The target was a phosphopantetheine-binding protein from an unclassified Streptomyces.

Target sequence: MEADWPEEFETLVRGYLPRLRDEDRLHPDSDLINLGLDSLNAVGLLLDLEGAFDVMVPADGLNIRTVQSPSSLWSTIDELRKA

Starting antibody Fv, numbered sequentially along each chain: VH: QVQLVQSGAEVKKPGSSVKVSCKASGGTFRNYMVGWVRQAPGQGLEWVGSVVPLLLMTNYARKFQGRVTITADKSSNIAYMELTSLRFEDTAVYYCARSPIVTDSATKRTTLQGADVWGQGTTVTVSS VL: QSALTQPPSASGSPGQSVTISCTGTYNEINDDSLVSWYQQHAGKVPKLMIFENSKRPSGVPDRFSGSKSGNTASLTVSGLQAEDEADYYCSSYVEDEERVVFGGGTKLTVL

Predicted complex (target, then binder):
């Protein structure tokens, strides 16, 4: 149940989730789309994460599943920054 | 110079399907929404649906839900719109257009700008 | 799904100013909404004239201006010229529903 991502990642992700209250936990399997990550905000979030972690996510590896949960999104970023 | 080049005109029978393509040349779709907009003869512009190709996320106008599928091939920069169960009133010019997706870094608000590049249009005629 | 409300026609003489209105529901046009305007000459593809309520793309003359107040956006064409004769459409992105909505269109005639 512990978050496996840096605080910087959580801060950025929370900024794009209007349906997540400050007191709510962000779980690895939370449904980001249900928490308010719409089509435009998903692009914005991904680009912000690329800037924050100095990575460029290849387009061919991206789809709706990439932004579906914090764990899927973080694992995508984490793999690229460690390469 | 970015151009959107659409597939050629189609003549279809009622009850059949049509698939229109839209290829971007001289640019990519990375930070864009690709919208499909139709215009029946003598009528105004009507939004059919859109795709965000970067993430393959789609949205459809309520009246087309269940009949339209919008897809994209990111590697070739082609978007597609498929409309099924065609009716006479589906006779129209179908446009693709791209709209920039822009994020304000201070507020984290992401917005959609106006459609700055339009395809040449694809005439779909539904005739018996 | 209803269109944004525009007058079906507008007219003016060369050199005059004409304003075309575009009215929506609160969800369609509100303080946070970003309205675009398109020009379409007969037989041509639409061209973006105004975005983000009042901004002009490169190459659009400054006699085209846009504004928004309440649930109504406006396009003003000043110094009206013969080539301004066209159909004009407003458009808004309805964020809550992730939908684009167009106005019904206004045929602008230059007398």

All structures and outcomes described here were computed predictions, and none was confirmed by experiment.

## Mutant 1

The heavy chain received valine in place of Arg30 in CDR-H1 and aspartate in place of Asn59 in CDR-H2. Arg30 had formed a salt bridge with target Glu50 and a hydrogen bond to the target Val57 backbone, while Asn59 had grazed target Ser39.

With these replacements, the predicted verdict for binding was impairment, and the starting design was retained. Val30 made no lasting contact, and Asp59 still only grazed Ser39. Losing arginine's polar bonds was a plausible cause, although the replacements were not tested separately.

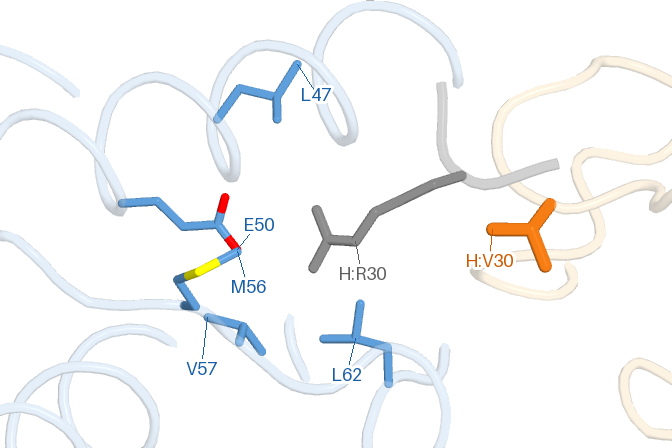
Valine (orange) in place of heavy-chain Arg30 (gray), with target residues in blue, including Glu50 and Val57. In every panel, a dashed line is a polar contact in that particular model; some don't hold up in repeat predictions, and the text doesn't count them.

## Mutant 2

Glutamate was put in place of heavy-chain Leu54 in CDR-H2, and asparagine in place of Thr110 in CDR-H3. Leu54 had rested against target Val43, Leu46 and Leu62, and Thr110 against target Leu40 and Asn41.

Predicted affinity fell relative to the best design so far. Asn110 hydrogen-bonded with Leu40 and Asn41, but Glu54 scarcely reached the target, and heavy-chain Lys108 lost its contacts. A carboxylate probably suited the hydrophobic patch poorly.

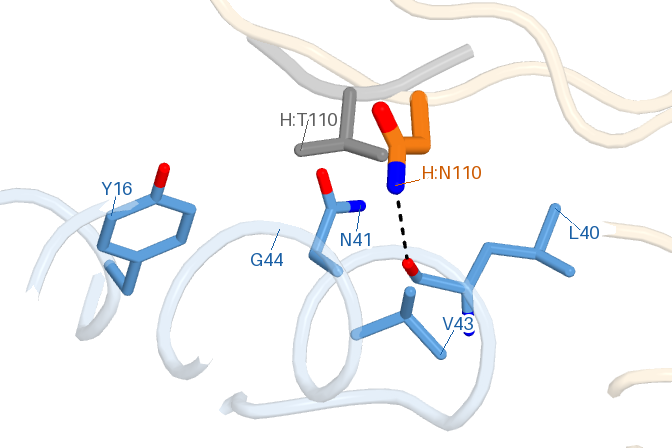
Asparagine in place of heavy-chain Thr110, with target Leu40 and Asn41.

## Mutant 3

CDR-H3 received serine in place of heavy-chain Lys108 and arginine in place of Leu112. Lys108 had touched target Tyr16 and formed a salt bridge with target Asp48; Leu112 had touched target Leu40.

Benchmarked against the best design so far, this mutant ranked about equally for predicted binding and was not kept. Ser108 lay against target Gly15 and Tyr16, and Arg112 still met Leu40. New contacts from heavy-chain Met33 and Thr103 may have offset the lost salt bridge.

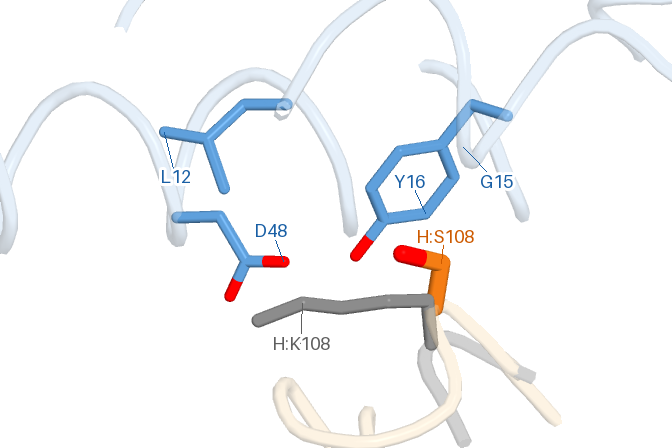
Serine in place of heavy-chain Lys108, with target Gly15, Tyr16 and Asp48.

## Mutant 4

Aspartate was introduced in place of heavy-chain Thr103 and arginine in place of Ser105, both in CDR-H3. Thr103 had brushed target Tyr16 and Gly44, whereas Ser105 had lacked a steady partner.

When both were applied, contact with the target was predicted to strengthen, making this the best design so far. Asp103 hydrogen-bonded to Tyr16 and packed against Gly44, while Arg105 took over the salt bridge to target Asp48 from heavy-chain Lys108. Together these gains apparently outweighed placing Asp103 near the like charge of Asp48.

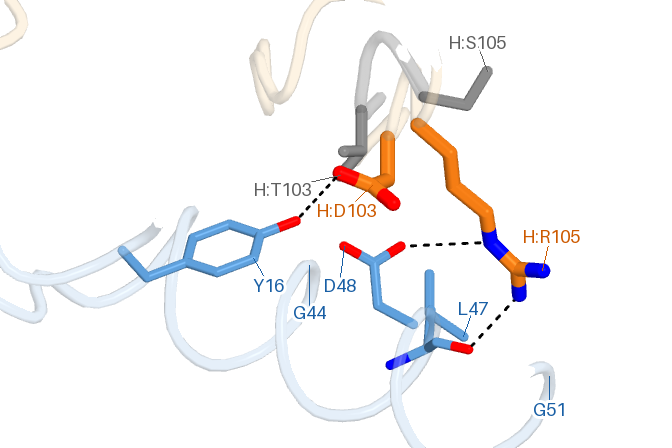
Aspartate and arginine in place of heavy-chain Thr103 and Ser105, with target Tyr16, Gly44 and Asp48.

## Mutant 5

This mutant carried glutamine in place of heavy-chain Leu55 in CDR-H2 and phenylalanine in place of light-chain Glu98 in CDR-L3. Leu55 had nestled among target Ala42, Val43, Asn63 and Val67, sharing a backbone hydrogen bond with target Ile64. Glu98 had hydrogen-bonded to target Ser39 beside Asp38.

The computed verdict for binding was severe impairment. No reliable pose emerged, so new contacts could not be assigned. Loss of hydrophobic packing, of the Ser39 bonds, or of both may have been responsible.

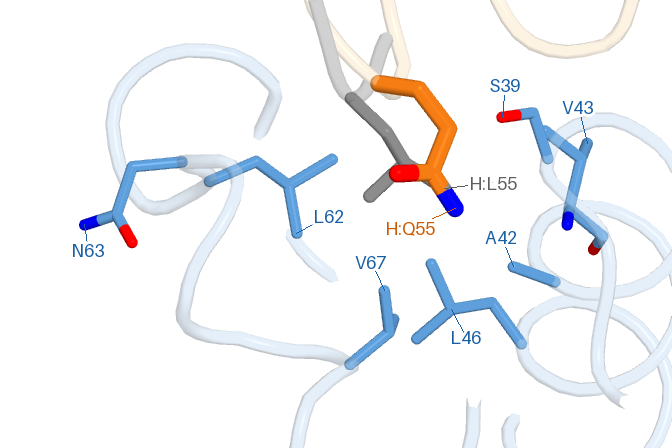
Glutamine in place of heavy-chain Leu55, with target Ala42, Val43, Asn63 and Val67.

## Mutant 6

Isoleucine stood in place of heavy-chain Leu112, and leucine in place of light-chain Tyr93 in CDR-L3. Both original residues had leaned on target Leu40.

For this mutant, predicted affinity fell sharply. Ile112 still reached Leu40 but Leu93 did not, and heavy-chain Leu55 lost its hold on target Asn63, Ile64 and Val67. Altered shape around Leu40 may have shifted the wider interface, though neither replacement could be blamed alone.

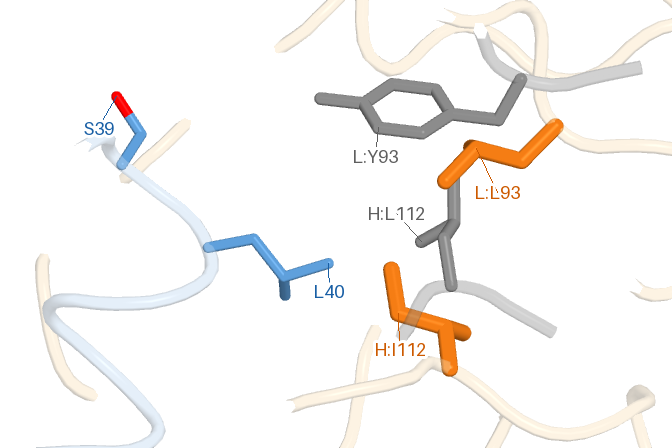
Isoleucine in place of heavy-chain Leu112 and leucine in place of light-chain Tyr93, with target Ser39 and Leu40.

## Mutant 7

Leucine was put in place of heavy-chain Thr110 and asparagine in place of light-chain Glu98. Thr110 had contacted target Leu40, Asn41 and Gly44, hydrogen-bonding to Asn41; Glu98 had bonded to target Ser39.

Against the best design so far, the mutant ranked far lower for predicted binding. Its placement was too uncertain to reveal contacts. Leucine might have crowded the target helix, and the shorter, neutral asparagine might have served Ser39 poorly.

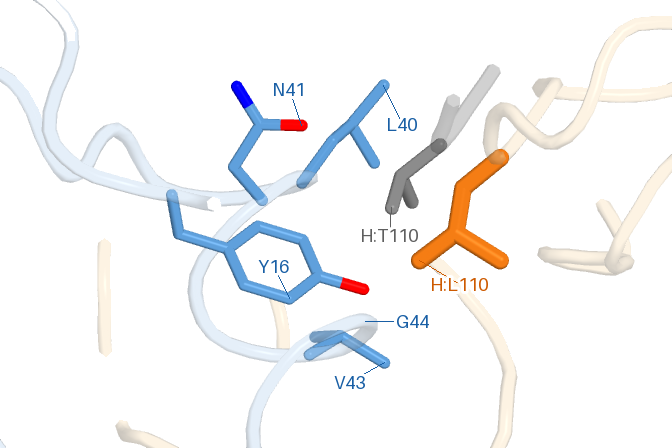
Leucine in place of heavy-chain Thr110, with target Leu40, Asn41 and Gly44.

## Mutant 8

The heavy chain received glycine in place of both Leu56 in CDR-H2 and Thr111 in CDR-H3. Leu56 had skimmed target Leu62 and Asn63, and Thr111 target Leu40.

With both applied, contact with the target was expected to persist about unchanged, and neither was retained. Gly56 had no steady partner, Gly111 still skimmed Leu40, and heavy-chain framework residue Lys74 stopped packing against target Ala59. The removed side chains seemed to contribute little.

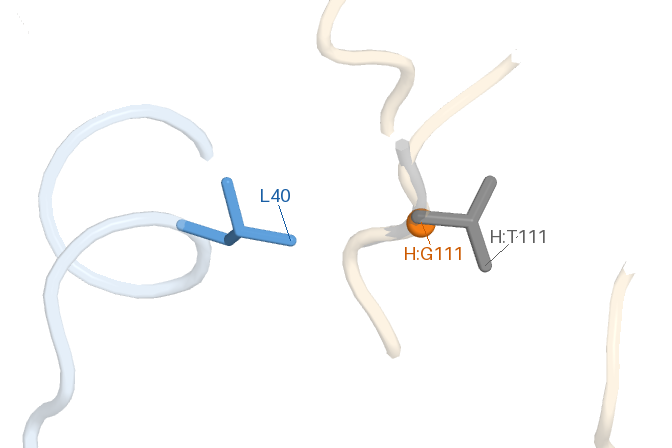
Glycine in place of heavy-chain Thr111, with target Leu40.

## Mutant 9

The heavy-chain replacements were isoleucine in place of Leu55 and lysine in place of Arg105. Leu55 had filled the patch around target Ala42 and Val67, and Arg105 had paired with target Asp48.

Once they were introduced, the predicted verdict was impaired binding. Ile55 kept the backbone bond to target Ile64 but lost the packing, and Lys105 made no stable contact. Preserving hydrophobicity and charge was apparently insufficient, perhaps because isoleucine branches nearer the backbone and lysine lacks arginine's broad guanidinium group.

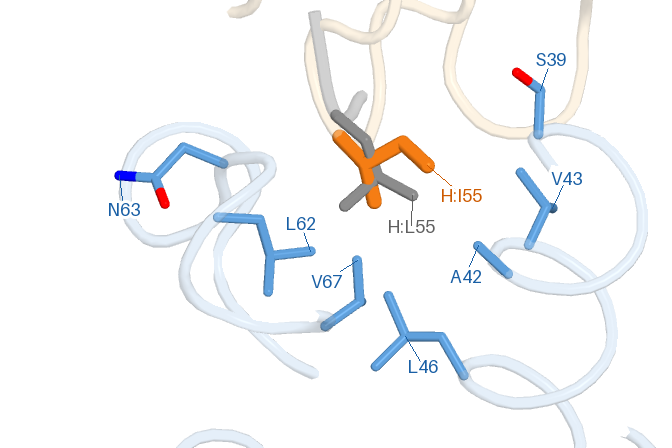
Isoleucine in place of heavy-chain Leu55, with target Ala42, Val43, Asn63 and Val67.

## Mutant 10

Alanine stood in place of heavy-chain Val52 in CDR-H2, and arginine in place of light-chain Glu98. Val52 had lightly touched target Ser39 and Val43. Glu98 had bonded to Ser39 while close to the negative charge of target Asp38.

Modelled affinity fell far below that of the best design so far. Ala52 grazed Ser39, and Arg98 rested on Asp38 without forming a salt bridge. The lost Ser39 hydrogen bonds probably mattered more than any relief of repulsion.

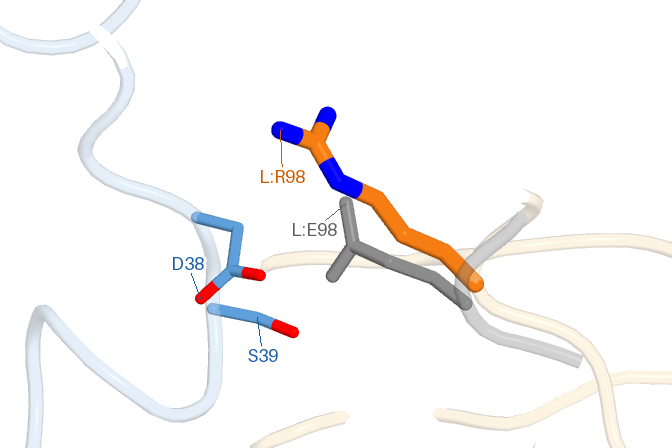
Arginine in place of light-chain Glu98, with target Asp38 and Ser39.

## Mutant 11

Histidine was introduced in place of heavy-chain Asp103, and leucine in place of light-chain Arg99 in CDR-L3. Asp103 had contacted target Tyr16 and Gly44 close to Asp48; Arg99 had made no consistent contact.

This mutant ranked higher for predicted binding and became the best design so far. His103 hydrogen-bonded to target Tyr16 and Asp48 and packed against Gly44, Leu47 and Asp48, although heavy-chain Arg105 and Thr110 lost some packing. Since Leu99 did not engage the target, exchanging repulsion for a hydrogen bond at position 103 was the likelier, though unproven, explanation.

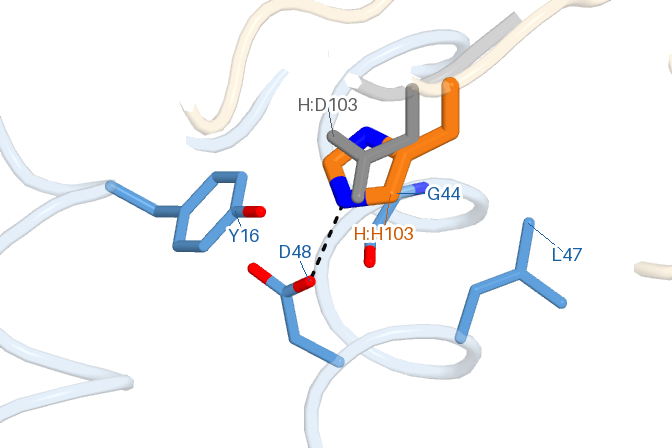
Histidine in place of heavy-chain Asp103, with target Tyr16, Gly44, Leu47 and Asp48.

## Mutant 12

The heavy chain received leucine in place of Asn31 in CDR-H1 and serine in place of Lys108. Asn31 had brushed target Val43, and Lys108 by now only skirted target Leu12, Tyr16 and Asp48.

When these were applied, contact was predicted to strengthen, and both were carried forward. Leu31 packed against target Leu47 and Ser108 hydrogen-bonded to Asp48, while heavy-chain Arg30 lost its bond to target Val57. Either new contact could have helped, and unlike in mutant 3, Lys108 had no salt bridge to surrender.

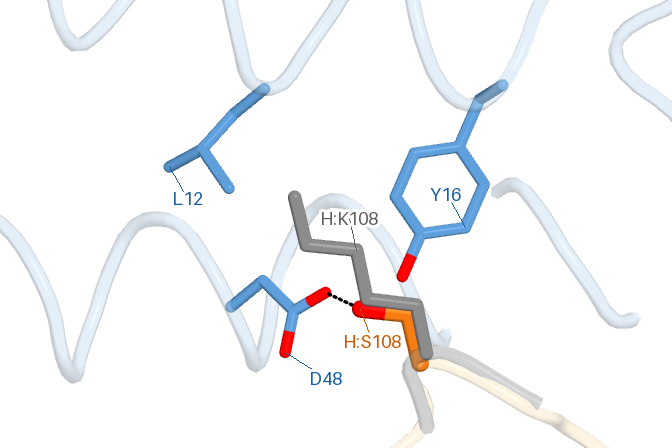
Serine in place of heavy-chain Lys108, with target Leu12, Tyr16 and Asp48.

## Mutant 13

Glutamate was put in place of heavy-chain Ile101 in CDR-H3, and arginine in place of light-chain Tyr93. Both original residues had covered target Leu40, with Ile101 also touching target Val43.

The predicted verdict for binding was a large impairment. Both new residues still met Leu40, and Arg93 gained a salt bridge with target Asp38, but Glu101 lost Val43. Burying charged groups against this hydrophobic surface probably cost more than the bridge repaid.

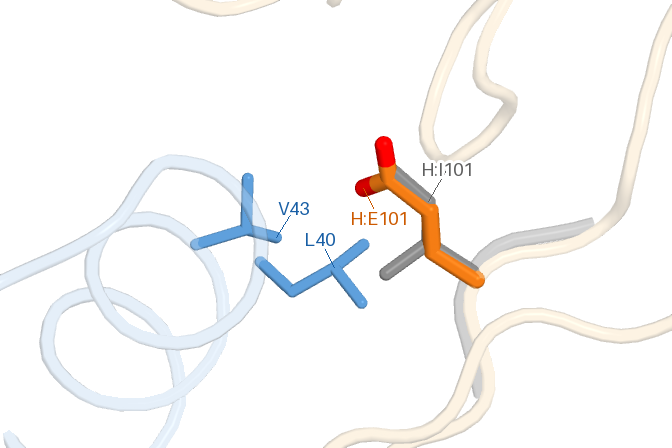
Glutamate in place of heavy-chain Ile101, with target Leu40 and Val43.

## Mutant 14

CDR-H2 received asparagine in place of heavy-chain Leu54 and isoleucine in place of Leu55. Leu54 had contacted target Val43, Ala59 and Leu62, and Leu55 target Ala42, Val43, Asn63 and Val67.

Relative to the best design so far, computed affinity fell. Asn54 made only glancing contact, and Ile55 packed against target Ser39 instead, keeping its backbone bond. The leucines' hydrophobic fit again appeared hard to replace.

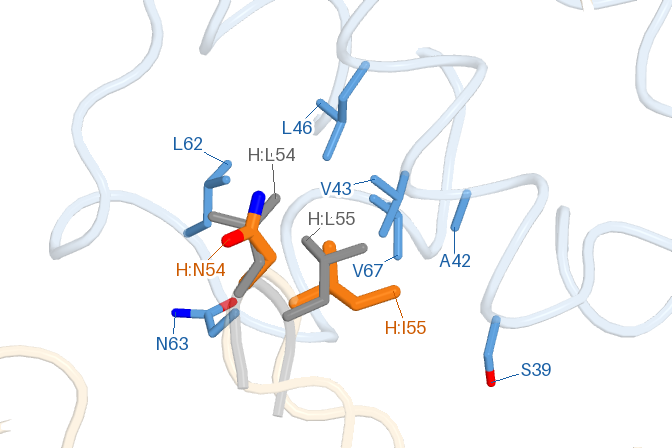
Asparagine and isoleucine in place of heavy-chain Leu54 and Leu55, with target Ser39, Val43, Leu62 and Val67.

## Mutant 15

Valine stood in place of heavy-chain Arg105, and leucine in place of light-chain Tyr93. By this stage Arg105 rested only on target Gly51, and Tyr93 on target Leu40.

Compared with the best design so far, the mutant ranked about equally for predicted binding and was set aside. Val105 grazed target Asp48 and Leu93 grazed Leu40, while heavy-chain Met33, Val52 and Leu55 gained packing. Neither original residue seemed essential here, suggesting that mutant 6 had suffered from Ile112 or from that particular combination.

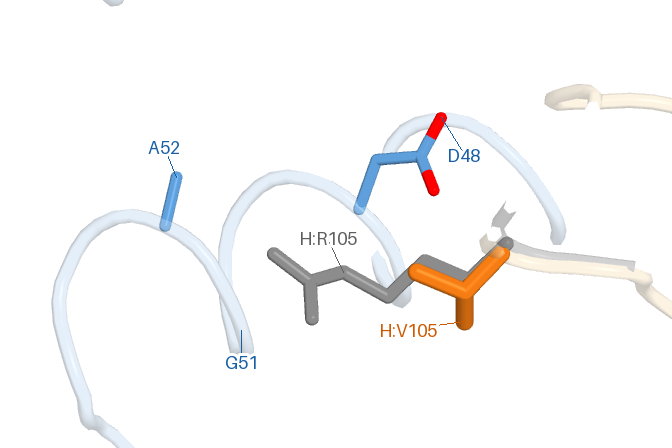
Valine in place of heavy-chain Arg105, with target Asp48, Gly51 and Ala52.

## Mutant 16

The heavy chain carried serine in place of Leu55 and valine in place of Leu112. Leu55 had packed around target Ala42 and Val67 and bonded to the Ile64 backbone; Leu112 had touched target Leu40.

With these applied, contact with the target was expected to weaken. Val112 still met Leu40, but Ser55 lost both the packing and the backbone bond, and heavy-chain Met57 and Ser108 also lost contacts. Serine was probably too small and polar for the patch.

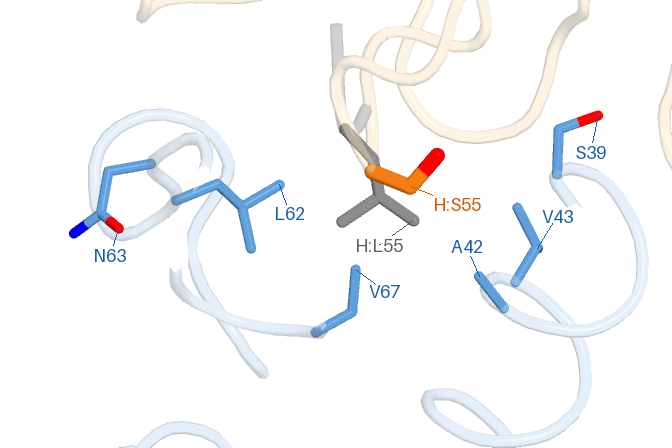
Serine in place of heavy-chain Leu55, with target Ser39, Ala42 and Val67.

## Mutant 17

Alanine was introduced in place of heavy-chain Thr110, and asparagine in place of light-chain Glu95 in CDR-L3. Thr110 had lain against target Leu40, and Glu95 had just reached target Asp38.

The computed verdict for binding was impairment. Ala110 touched Leu40 and bonded through its backbone to target Asn41, and Asn95 remained peripheral. Heavy-chain Ser108 traded its bond to target Asp48 for packing against Tyr16, but the contacts did not clearly explain the decline.

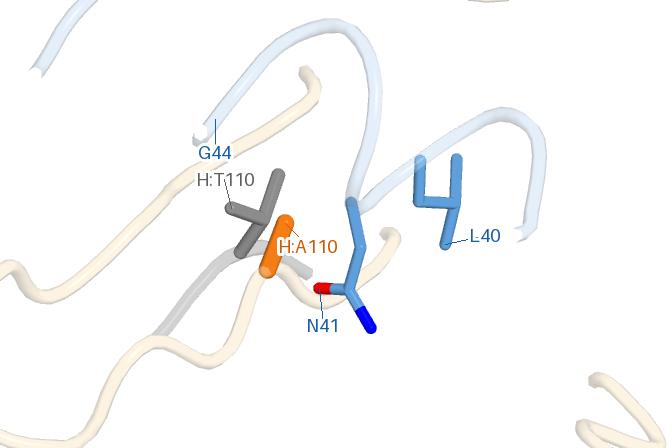
Alanine in place of heavy-chain Thr110, with target Leu40, Asn41 and Gly44.

## Mutant 18

The heavy chain received isoleucine in place of Arg30 and lysine in place of Ile101. Arg30 had formed a salt bridge with target Glu50, and Ile101 had covered target Leu40 and Val43.

Predicted affinity fell steeply, and no dependable arrangement of the complex emerged. As in mutant 13, a charge at position 101 may have suited the hydrophobic surface poorly, and isoleucine could not have supplied the salt bridge.

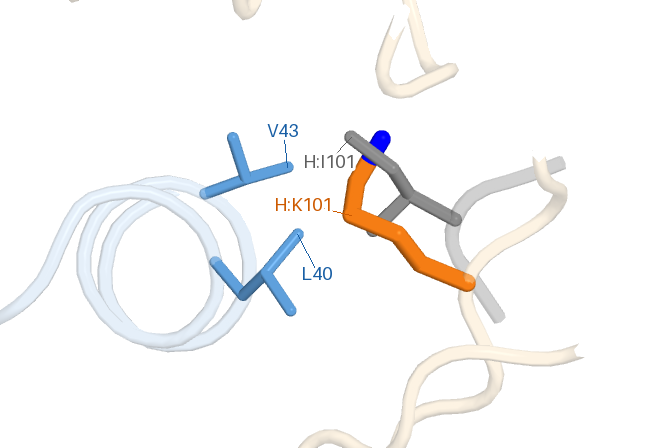
Lysine in place of heavy-chain Ile101, with target Leu40 and Val43.

## The resulting design

Mutant 12 was the best overall, ranking far above the start for predicted binding. It carried heavy-chain Leu31, His103, Arg105 and Ser108, together with light-chain Leu99.

Final sequence: VH: QVQLVQSGAEVKKPGSSVKVSCKASGGTFRLYMVGWVRQAPGQGLEWVGSVVPLLLMTNYARKFQGRVTITADKSSNIAYMELTSLRFEDTAVYYCARSPIVHDRATSRTTLQGADVWGQGTTVTVSS VL: QSALTQPPSASGSPGQSVTISCTGTYNEINDDSLVSWYQQHAGKVPKLMIFENSKRPSGVPDRFSGSKSGNTASLTVSGLQAEDEADYYCSSYVEDEELVVFGGGTKLTVL

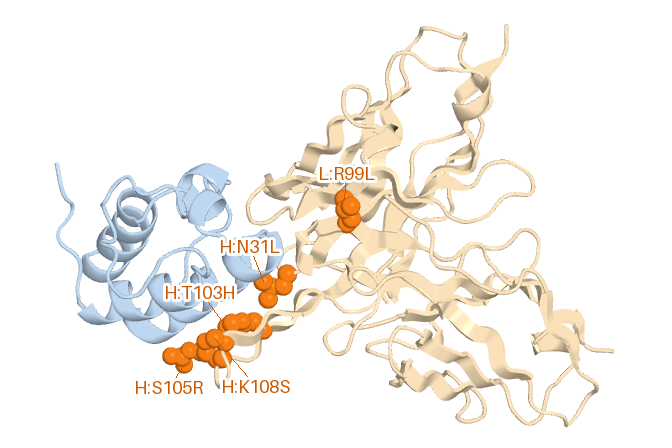
The final complex, with the target pale blue, the binder pale orange and side chains differing from the start as orange spheres.

The predictions favored a hydrophobic center. Heavy-chain Leu54 and Leu55 covered the target surface around Val43, Leu62 and Val67, with Leu55 also bonding to the target Ile64 backbone. Heavy-chain Ile101 covered target Leu40 and Val43, flanked by Thr110 and Leu112, while heavy-chain Leu31 extended the packing to target Leu47.

Around that center they favored matched polar partners: light-chain Glu98 for target Ser39, heavy-chain Arg30 for target Glu50, and hydrogen-bond donors, heavy-chain His103 and Ser108, for target Asp48. Because replacements came in pairs, these individual roles remained inferences. The changes to avoid, by these predictions, were charge at heavy-chain 101, polar residues at heavy-chain 54 or 55, even isoleucine at 55, and loss of heavy-chain Arg30, heavy-chain Thr110 or light-chain Glu98.